# Side-chain replacements in a minibinder against a DUF4367 protein

The starting design is a 93-residue minibinder that lays its second strand alongside a strand of its target, a DUF4367 domain-containing protein from Halobacillus.

Target: MKKLLFIIALPMVLFGCNSQDGLQGFDSKELNQKLGDVSFQPKLPTELPFEVKQADFSQPPEVQQSVNTLNFDFYGEGKEHLSLLTVNGGEVSSTSEEEYQDVEIGSVSGAYFAHDSGDQTLRWKEEDIHYVLKFMGDQSETDVSKEDLIKTAEAFE

Starting design: QELLDNATVYFSADPPSEDGLKRLERAILGIEKEEREKFLKRLRELLEQFRKGEITIDELHDFILDFFKQYPDIDVIIFENPNSLPLDIPNYQ

A model of the two together, with the target as the first chain:
Amino acid sequence: MKKLLFIIALPMVLFGCNSQDGLQGFDSKELNQKLGDVSFQPKLPTELPFEVKQADFSQPPEVQQSVNTLNFDFYGEGKEHLSLLTVNGGEVSSTSEEEYQDVEIGSVSGAYFAHDSGDQTLRWKEEDIHYVLKFMGDQSETDVSKEDLIKTAEAFE
Amino acid sequence: QELLDNATVYFSADPPSEDGLKRLERAILGIEKEEREKFLKRLRELLEQFRKGEITIDELHDFILDFFKQYPDIDVIIFENPNSLPLDIPNYQ
Repeated sequence: MKKLLFIIALPMVLFGCNSQDGLQGFDSKELNQKLGDVSFQPKLPTELPFEVKQADFSQPPEVQQSVNTLNFDFYGEGKEHLSLLTVNGGEVSSTSEEEYQDVEIGSVSGAYFAHDSGDQTLRWKEEDIHYVLKFMGDQSETDVSKEDLIKTAEAFE
Repeated sequence: QELLDNATVYFSADPPSEDGLKRLERAILGIEKEEREKFLKRLRELLEQFRKGEITIDELHDFILDFFKQYPDIDVIIFENPNSLPLDIPNYQ
């Protein structure tokens, strides 16, 4: 437990100084076991900007032989919600491309959009898989920075 | 008033995802009802034309892009699946 009393004039510094300001380890073993039966294997986060209480995996009911998208949702105790969409192959675009900033995710180029609602989207492509990582900030007790989201993406394995 | 949030939806030669269309419907709930209904009706018509090969994927994307120019805070993610298209694929039964 940290007993840090802060003057809130510098909130970004304060949140970077405790365990809730840093990334938390995430054991993706259960999710990886579920992926053993799907048609492609995306990288998954090994760290998240909050302690994960629940991780859900979903895919549409399949009438056809192949699944090209996989959805994951990560929830914390403080209403934190991180959504991950993965798409195998193809082209991905956005109706709001002009709002995205170019960013670097390790050695990979990505794009970042900070929504007025407090939501944040980070997109990148790696090995023909498109990743769309969204943090739903509206109700969250945890502040997640652009840097935190990029570090999360860098920790995908 | 509901926030106009981003949404993820995909389009391909495969049947459209029910989840993707539901996410799109939720993302536009802040738009006037009459305008939402017109958009969704036209989108479903264009999706059917796309499946029949009557329009290209670019024409479908242009329709979506043009509509959402008015709503820049709504972020609709569009997918193309190149493994399922040549653009001359006939209609599905």

Binder V76, I78 and E80 form backbone hydrogen bonds with target T95, S93 and E91, respectively. Binder F79 rests against target T69, L85, V87 and V92, while helix 3 covers target T95. Every structure and effect described here comes from a computer model's assessment of the interface, not from measurement. Residues belong to the binder unless marked as the target's.

## D5H/V76Q/I77M

Loop residue D5 lies near the like-charged target D119, V76 pairs with target T95, and I77 touches target S94. What does D5H/V76Q/I77M do?

It is predicted to diminish binding greatly, and the binder cannot be placed reliably. Disturbing the pairing strand may outweigh any relief of repulsion, though no replacement is isolated.

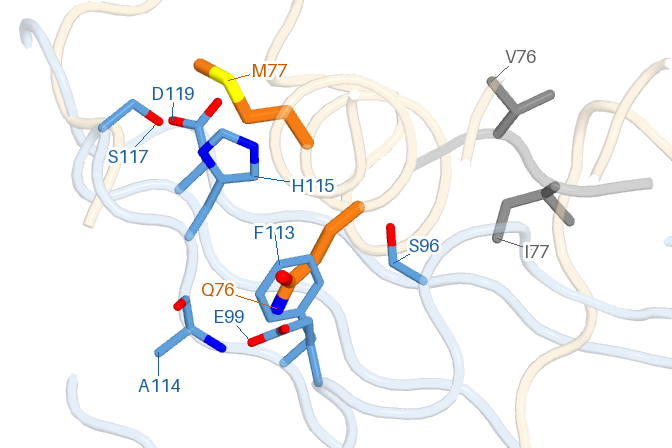
V76Q and I77M overlaid on the earlier pose, with old side chains gray, new ones orange and target residues, including S96, F113 and H115, blue. Throughout, dashed lines are the polar contacts of just the one model drawn; some don't hold up in repeat predictions, and the text doesn't count them.

## F68V/V76A

F68 in helix 3 and V76 in strand 2 both press against target T95. How does F68V/V76A fare?

Predicted binding diminishes. A76 keeps the backbone bonds, but V68 loses steady contact and the binder shifts. The smaller side chains probably enclose target T95 less well.

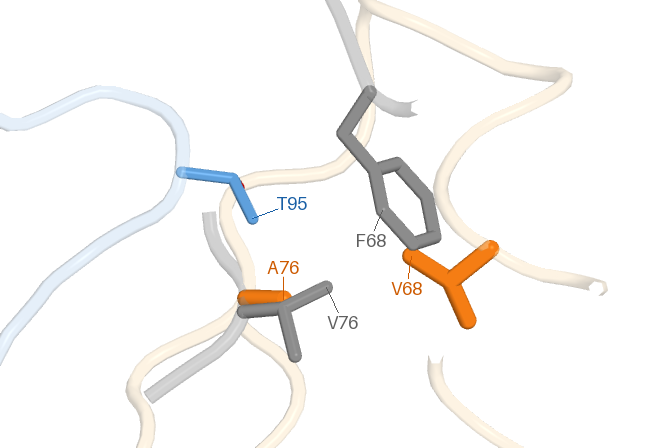
V76A and F68V beside target T95.

## T8I/L65M/D73Y

T8 in strand 1 touches target L85, L65 in helix 3 touches target T95, and loop residue D73 bonds to target H115 near the acidic target D116. What follows from T8I/L65M/D73Y?

Predicted binding holds level. In a shifted pose, I8 meets target D119, T121 and K134, and M65 adds target S94, but Y73 only grazes target H115. Gains and losses may cancel.

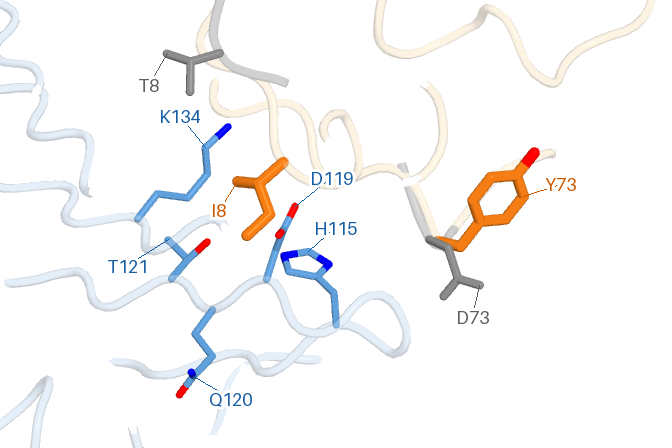
T8I and D73Y near target H115, D119 and K134, with the old binder overlaid on the new pose.

## Y10N/F68H/I74N

Y10 in strand 1 rests on target T69, F68 covers target T95, and I74 in strand 2 brushes target T95 and S96. What happens with Y10N/F68H/I74N?

This variant is predicted to diminish binding sharply, with no dependable pose. Making these hydrophobic side chains more polar could weaken both the interface and the binder's fold.

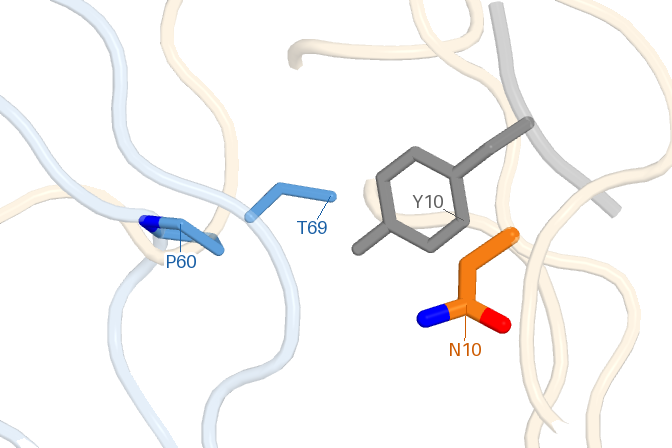
Y10N overlaid on the earlier pose near target P60 and T69.

## V76M

V76 holds target T95 through backbone bonds and packing. What does V76M do alone?

It is predicted to diminish binding. M76 retains those contacts, but the binder moves and I77 leaves target S94. Valine's branched shape favors strands and may support this one better.

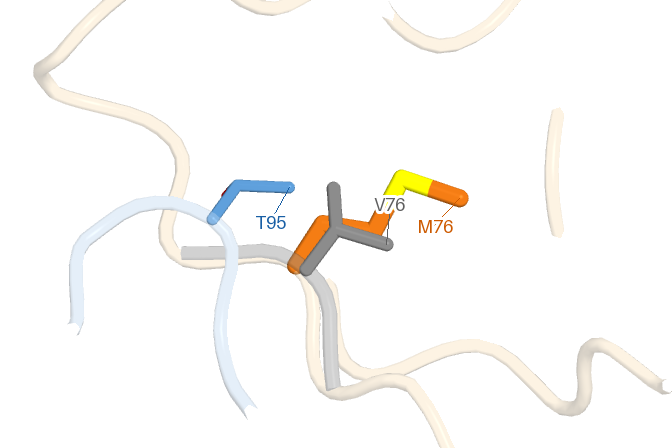
V76M beside target T95.

## I64M/P86V

I64 in helix 3 only brushes target T95, and P86 in strand 3 has no lasting target contact. How does I64M/P86V compare?

The pair is predicted to boost binding greatly and becomes the running best. M64 has no steady contact and V86 merely grazes target T69, yet the binder resettles: H61 hydrogen-bonds to target S93, K69 meets target T95, and F79 reaches target H130. Removing proline may regularize strand 3, or methionine may repack the helix; their effects cannot be separated.

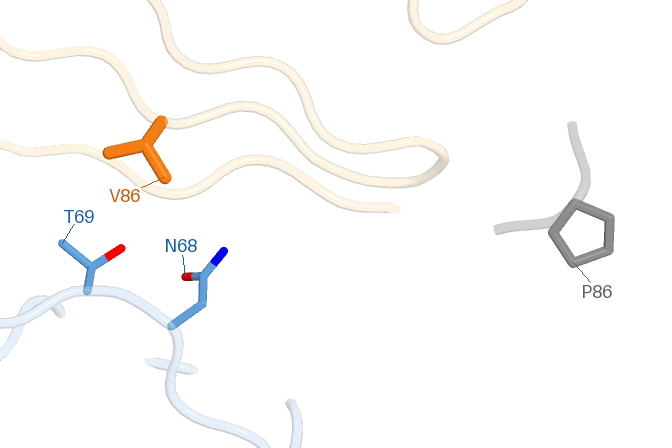
P86V near target N68 and T69, with the old binder overlaid on the new pose.

## P90Q

P90, also in strand 3, scarcely reaches target K134. What is the effect of P90Q?

It is predicted to boost binding and is carried forward. Q90 hydrogen-bonds to target K134, and Y92 settles against target F113 and H115, although D73 and D75 lose some contacts. Both the new amide and a backbone freed from proline plausibly help.

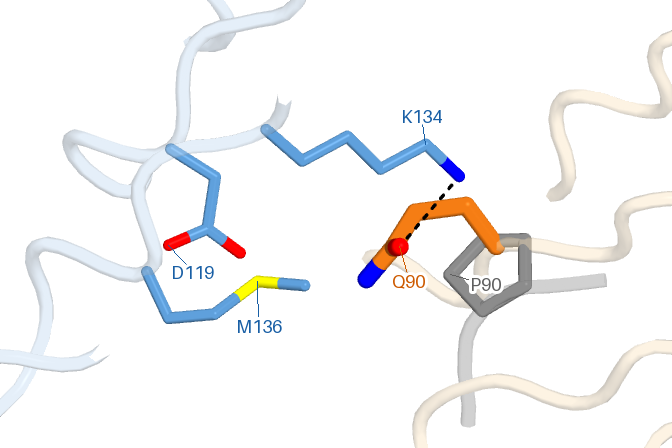
P90Q with target D119, K134 and M136.

## S17T

Loop residue S17 lies against target E62. Does S17T matter?

Predicted binding is essentially unchanged, so serine stays. T17 only skims target E62, suggesting that this contact contributes little.

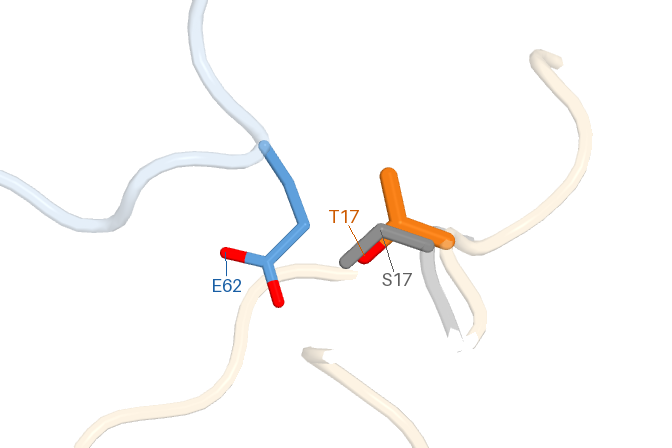
S17T beside target E62.

## F68Y

The ring of F68 covers target T95. What comes of adding a hydroxyl with F68Y?

The replacement is predicted to diminish binding. Y68 still covers target T95, so the contacts do not explain the result.

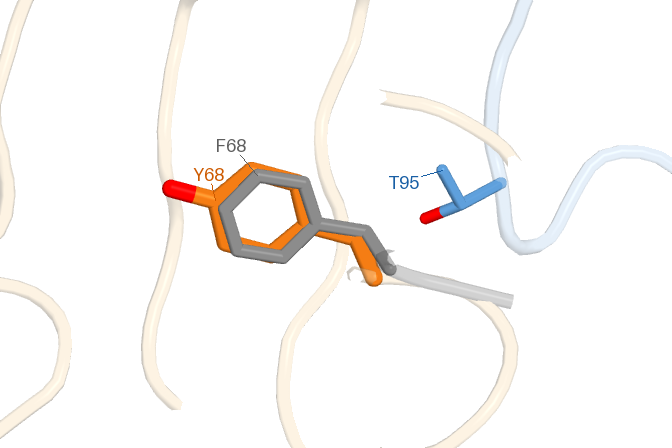
F68Y beside target T95.

## I77E/E80H/D88V

I77 now touches target R123 and V132, and E80 pairs with target E91. In strand 3, D88 touches target L85 and forms a salt bridge with target K134. How does I77E/E80H/D88V fare?

Modelled binding diminishes. H80 keeps the pairing, and E77 takes over the salt bridge that V88 cannot make. Relocating the charge probably fails to repay the hydrophobic packing lost at position 77.

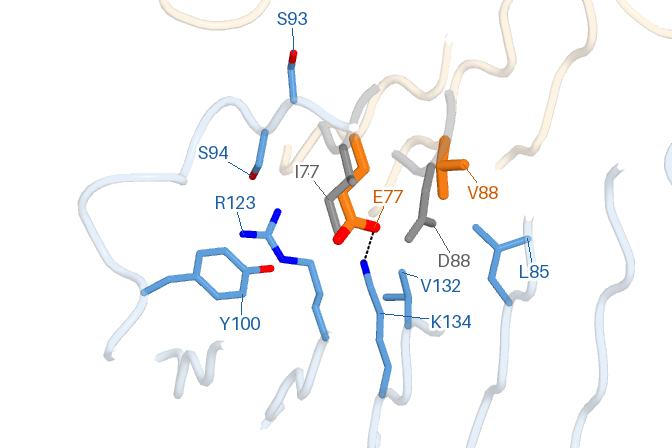
I77E and D88V among target L85, R123, V132 and K134.

## L65F/D75E/N81H

L65 touches target T95. In strand 2, D75 hydrogen-bonds to target S94, S96 and Y100, and N81 to the backbone of target G90. What does L65F/D75E/N81H bring?

Together they are predicted to boost binding, and all join the running best. F65 spans target S93 to T95, E75 keeps the bonds to target S94 and Y100, and H81 bonds to the backbone of target N88, G89 and G90. K69 gains a salt bridge with target E98, while F68 leaves target T95. The larger side chains seem to secure both ends of the pairing, though none can be credited alone.

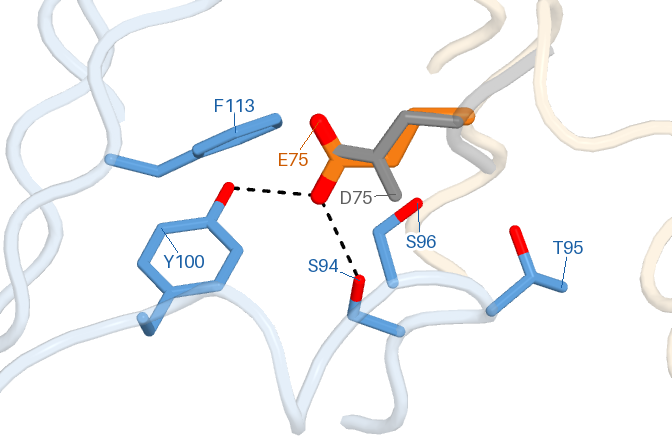
D75E with target S94, S96 and Y100.

## I77V

I77 rests on target V132. What if I77V trims it by one carbon?

Predicted binding stays about the same, and isoleucine remains. V77 only brushes target V92, S93, S94 and R123, so a branched, nonpolar residue may matter more than this particular contact.

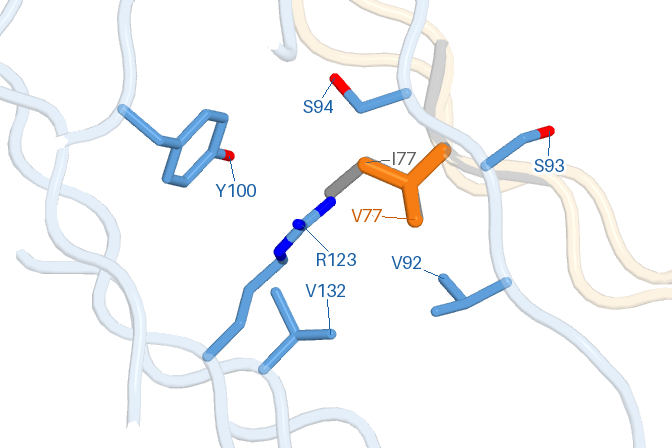
I77V among target V92, S94, R123 and V132.

## S17R/G20A/E80F

S17 hydrogen-bonds to target E62, which G20 in helix 1 grazes, and E80 pairs with target E91. Where does S17R/G20A/E80F land?

It roughly matches the running best in predicted binding and is not kept. R17 and A20 touch target E62, while F80 preserves the pairing and leans on target E91 and V92. Position 80 appears to work mainly through its backbone.

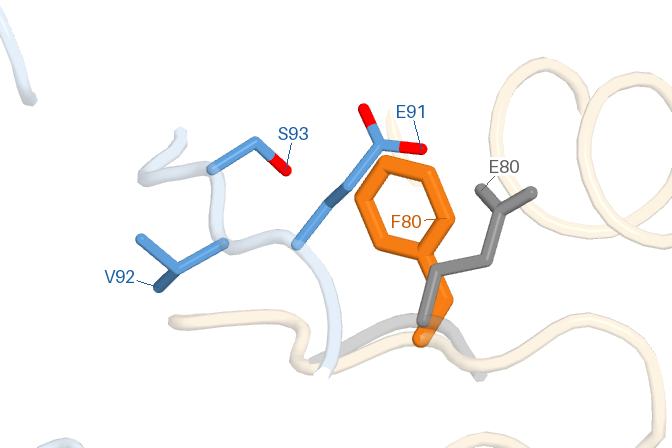
E80F beside target E91, V92 and S93.

## E18R/Y92F

E18 in helix 1 makes no consistent target contact, while loop residue Y92 sits against target F113, H115 and D119. What does E18R/Y92F change?

Expected binding hardly moves, and neither is adopted. R18 remains unengaged and F92 touches the same residues, suggesting that the hydroxyl is dispensable.

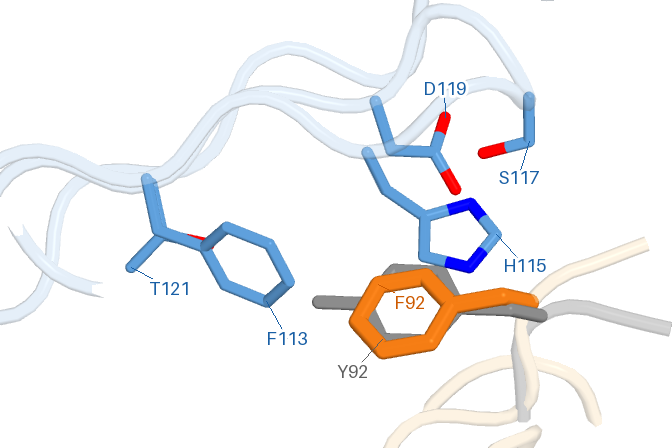
Y92F with target F113, H115 and D119.

## R23N/I77K/E80P

R23 in helix 1 touches target P61, I77 touches target V132, and E80 pairs with target E91. How does R23N/I77K/E80P compare?

The variant is predicted to diminish binding. N23 loses its contact, K77 puts positive charge near target K134, and P80, lacking a backbone NH, no longer pairs. Any of these could contribute.

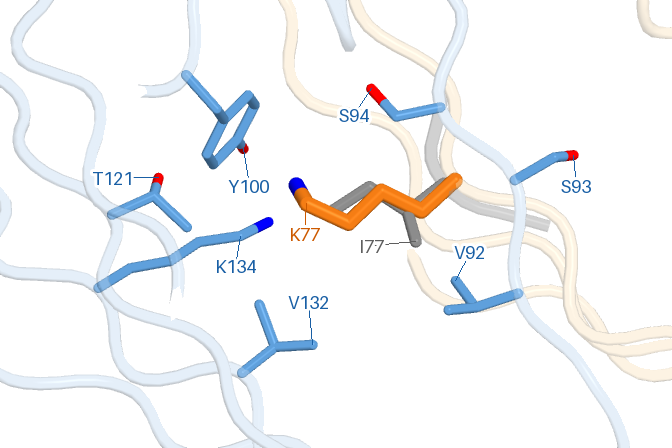
I77K near target V132 and K134.

## V76R/D88E/Y92L

V76 pairs with target T95, D88 bridges to target K134, and Y92 lies on target F113, H115 and D119. What results from V76R/D88E/Y92L?

Predicted binding diminishes steeply, and no trustworthy pose emerges. Arginine is a plausible cause, since every variant replacing V76 fares poorly, but the longer acid or missing ring may share the blame.

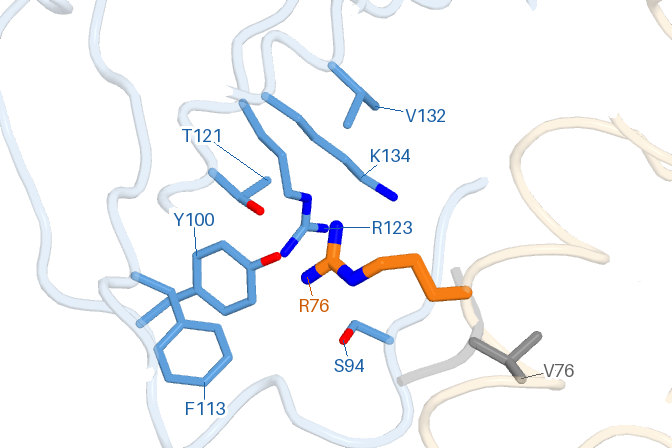
V76R overlaid on the earlier pose near target S94, Y100 and R123.

## S17A/E80K

S17 hydrogen-bonds to target E62, and E80 pairs with the backbone of target E91. What does S17A/E80K do?

Computed binding is about level, leaving the running best in place. A17 still touches target E62, and K80 adds a salt bridge with target E91. That bridge may be worth little, or be offset by contacts lost at positions 17 and 81.

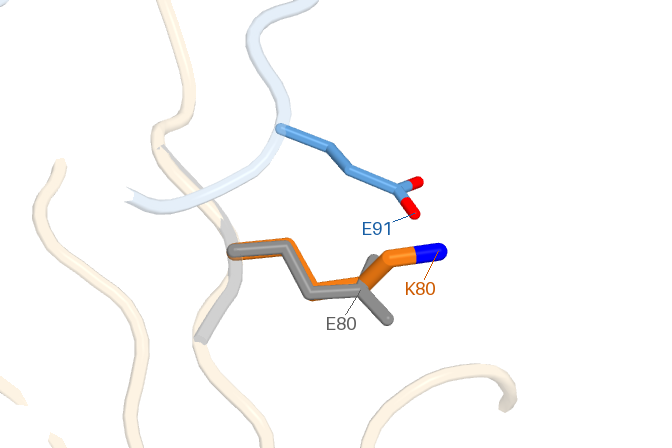
E80K beside target E91.

## The final design and what the target wants

The overall best carries I64M/L65F/D75E/N81H/P86V/P90Q. This set is predicted to boost binding greatly over the start, with a confidently modelled interface.

Final design: QELLDNATVYFSADPPSEDGLKRLERAILGIEKEEREKFLKRLRELLEQFRKGEITIDELHDFMFDFFKQYPDIEVIIFEHPNSLVLDIQNYQ

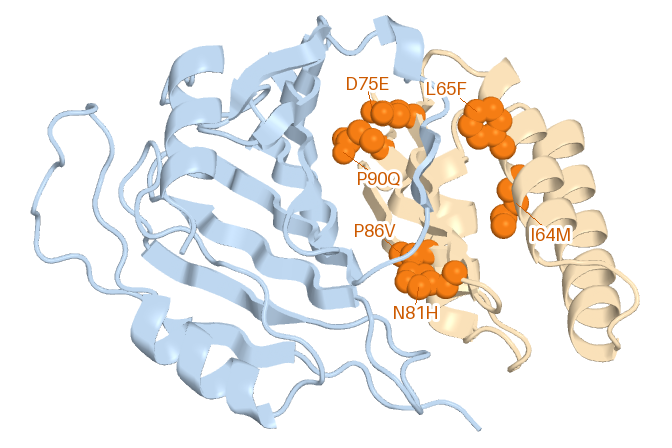
The final complex, with the target pale blue, the binder pale orange and side chains that differ from the start as orange spheres.

The predictions favor an intact strand pairing, through binder positions 76, 78 and 80, with target T95, S93 and E91. They prefer valine at 76 and isoleucine or valine at 77, whereas 80 accepts acidic, basic or aromatic side chains. F79, never varied, covers target L85, V87, V92, H130 and V132.

Around this strand, the favored combination has phenylalanine at 65 over target S93 to T95, glutamate at 75 bonding to target S94 and Y100, and histidine at 81 against the target's N88 to G90 loop. An acid at 88 and an amide at 90 engage target K134, while an aromatic ring at 92 meets target F113 and H115. M64 and V86 are favored as a pair, probably indirectly, and position 17 is tolerant.

The predictions argue against replacing V76 or F68 and against proline at 90. Less certainly, because other replacements came along, they also disfavor charge at 77 and proline at 80 or 86.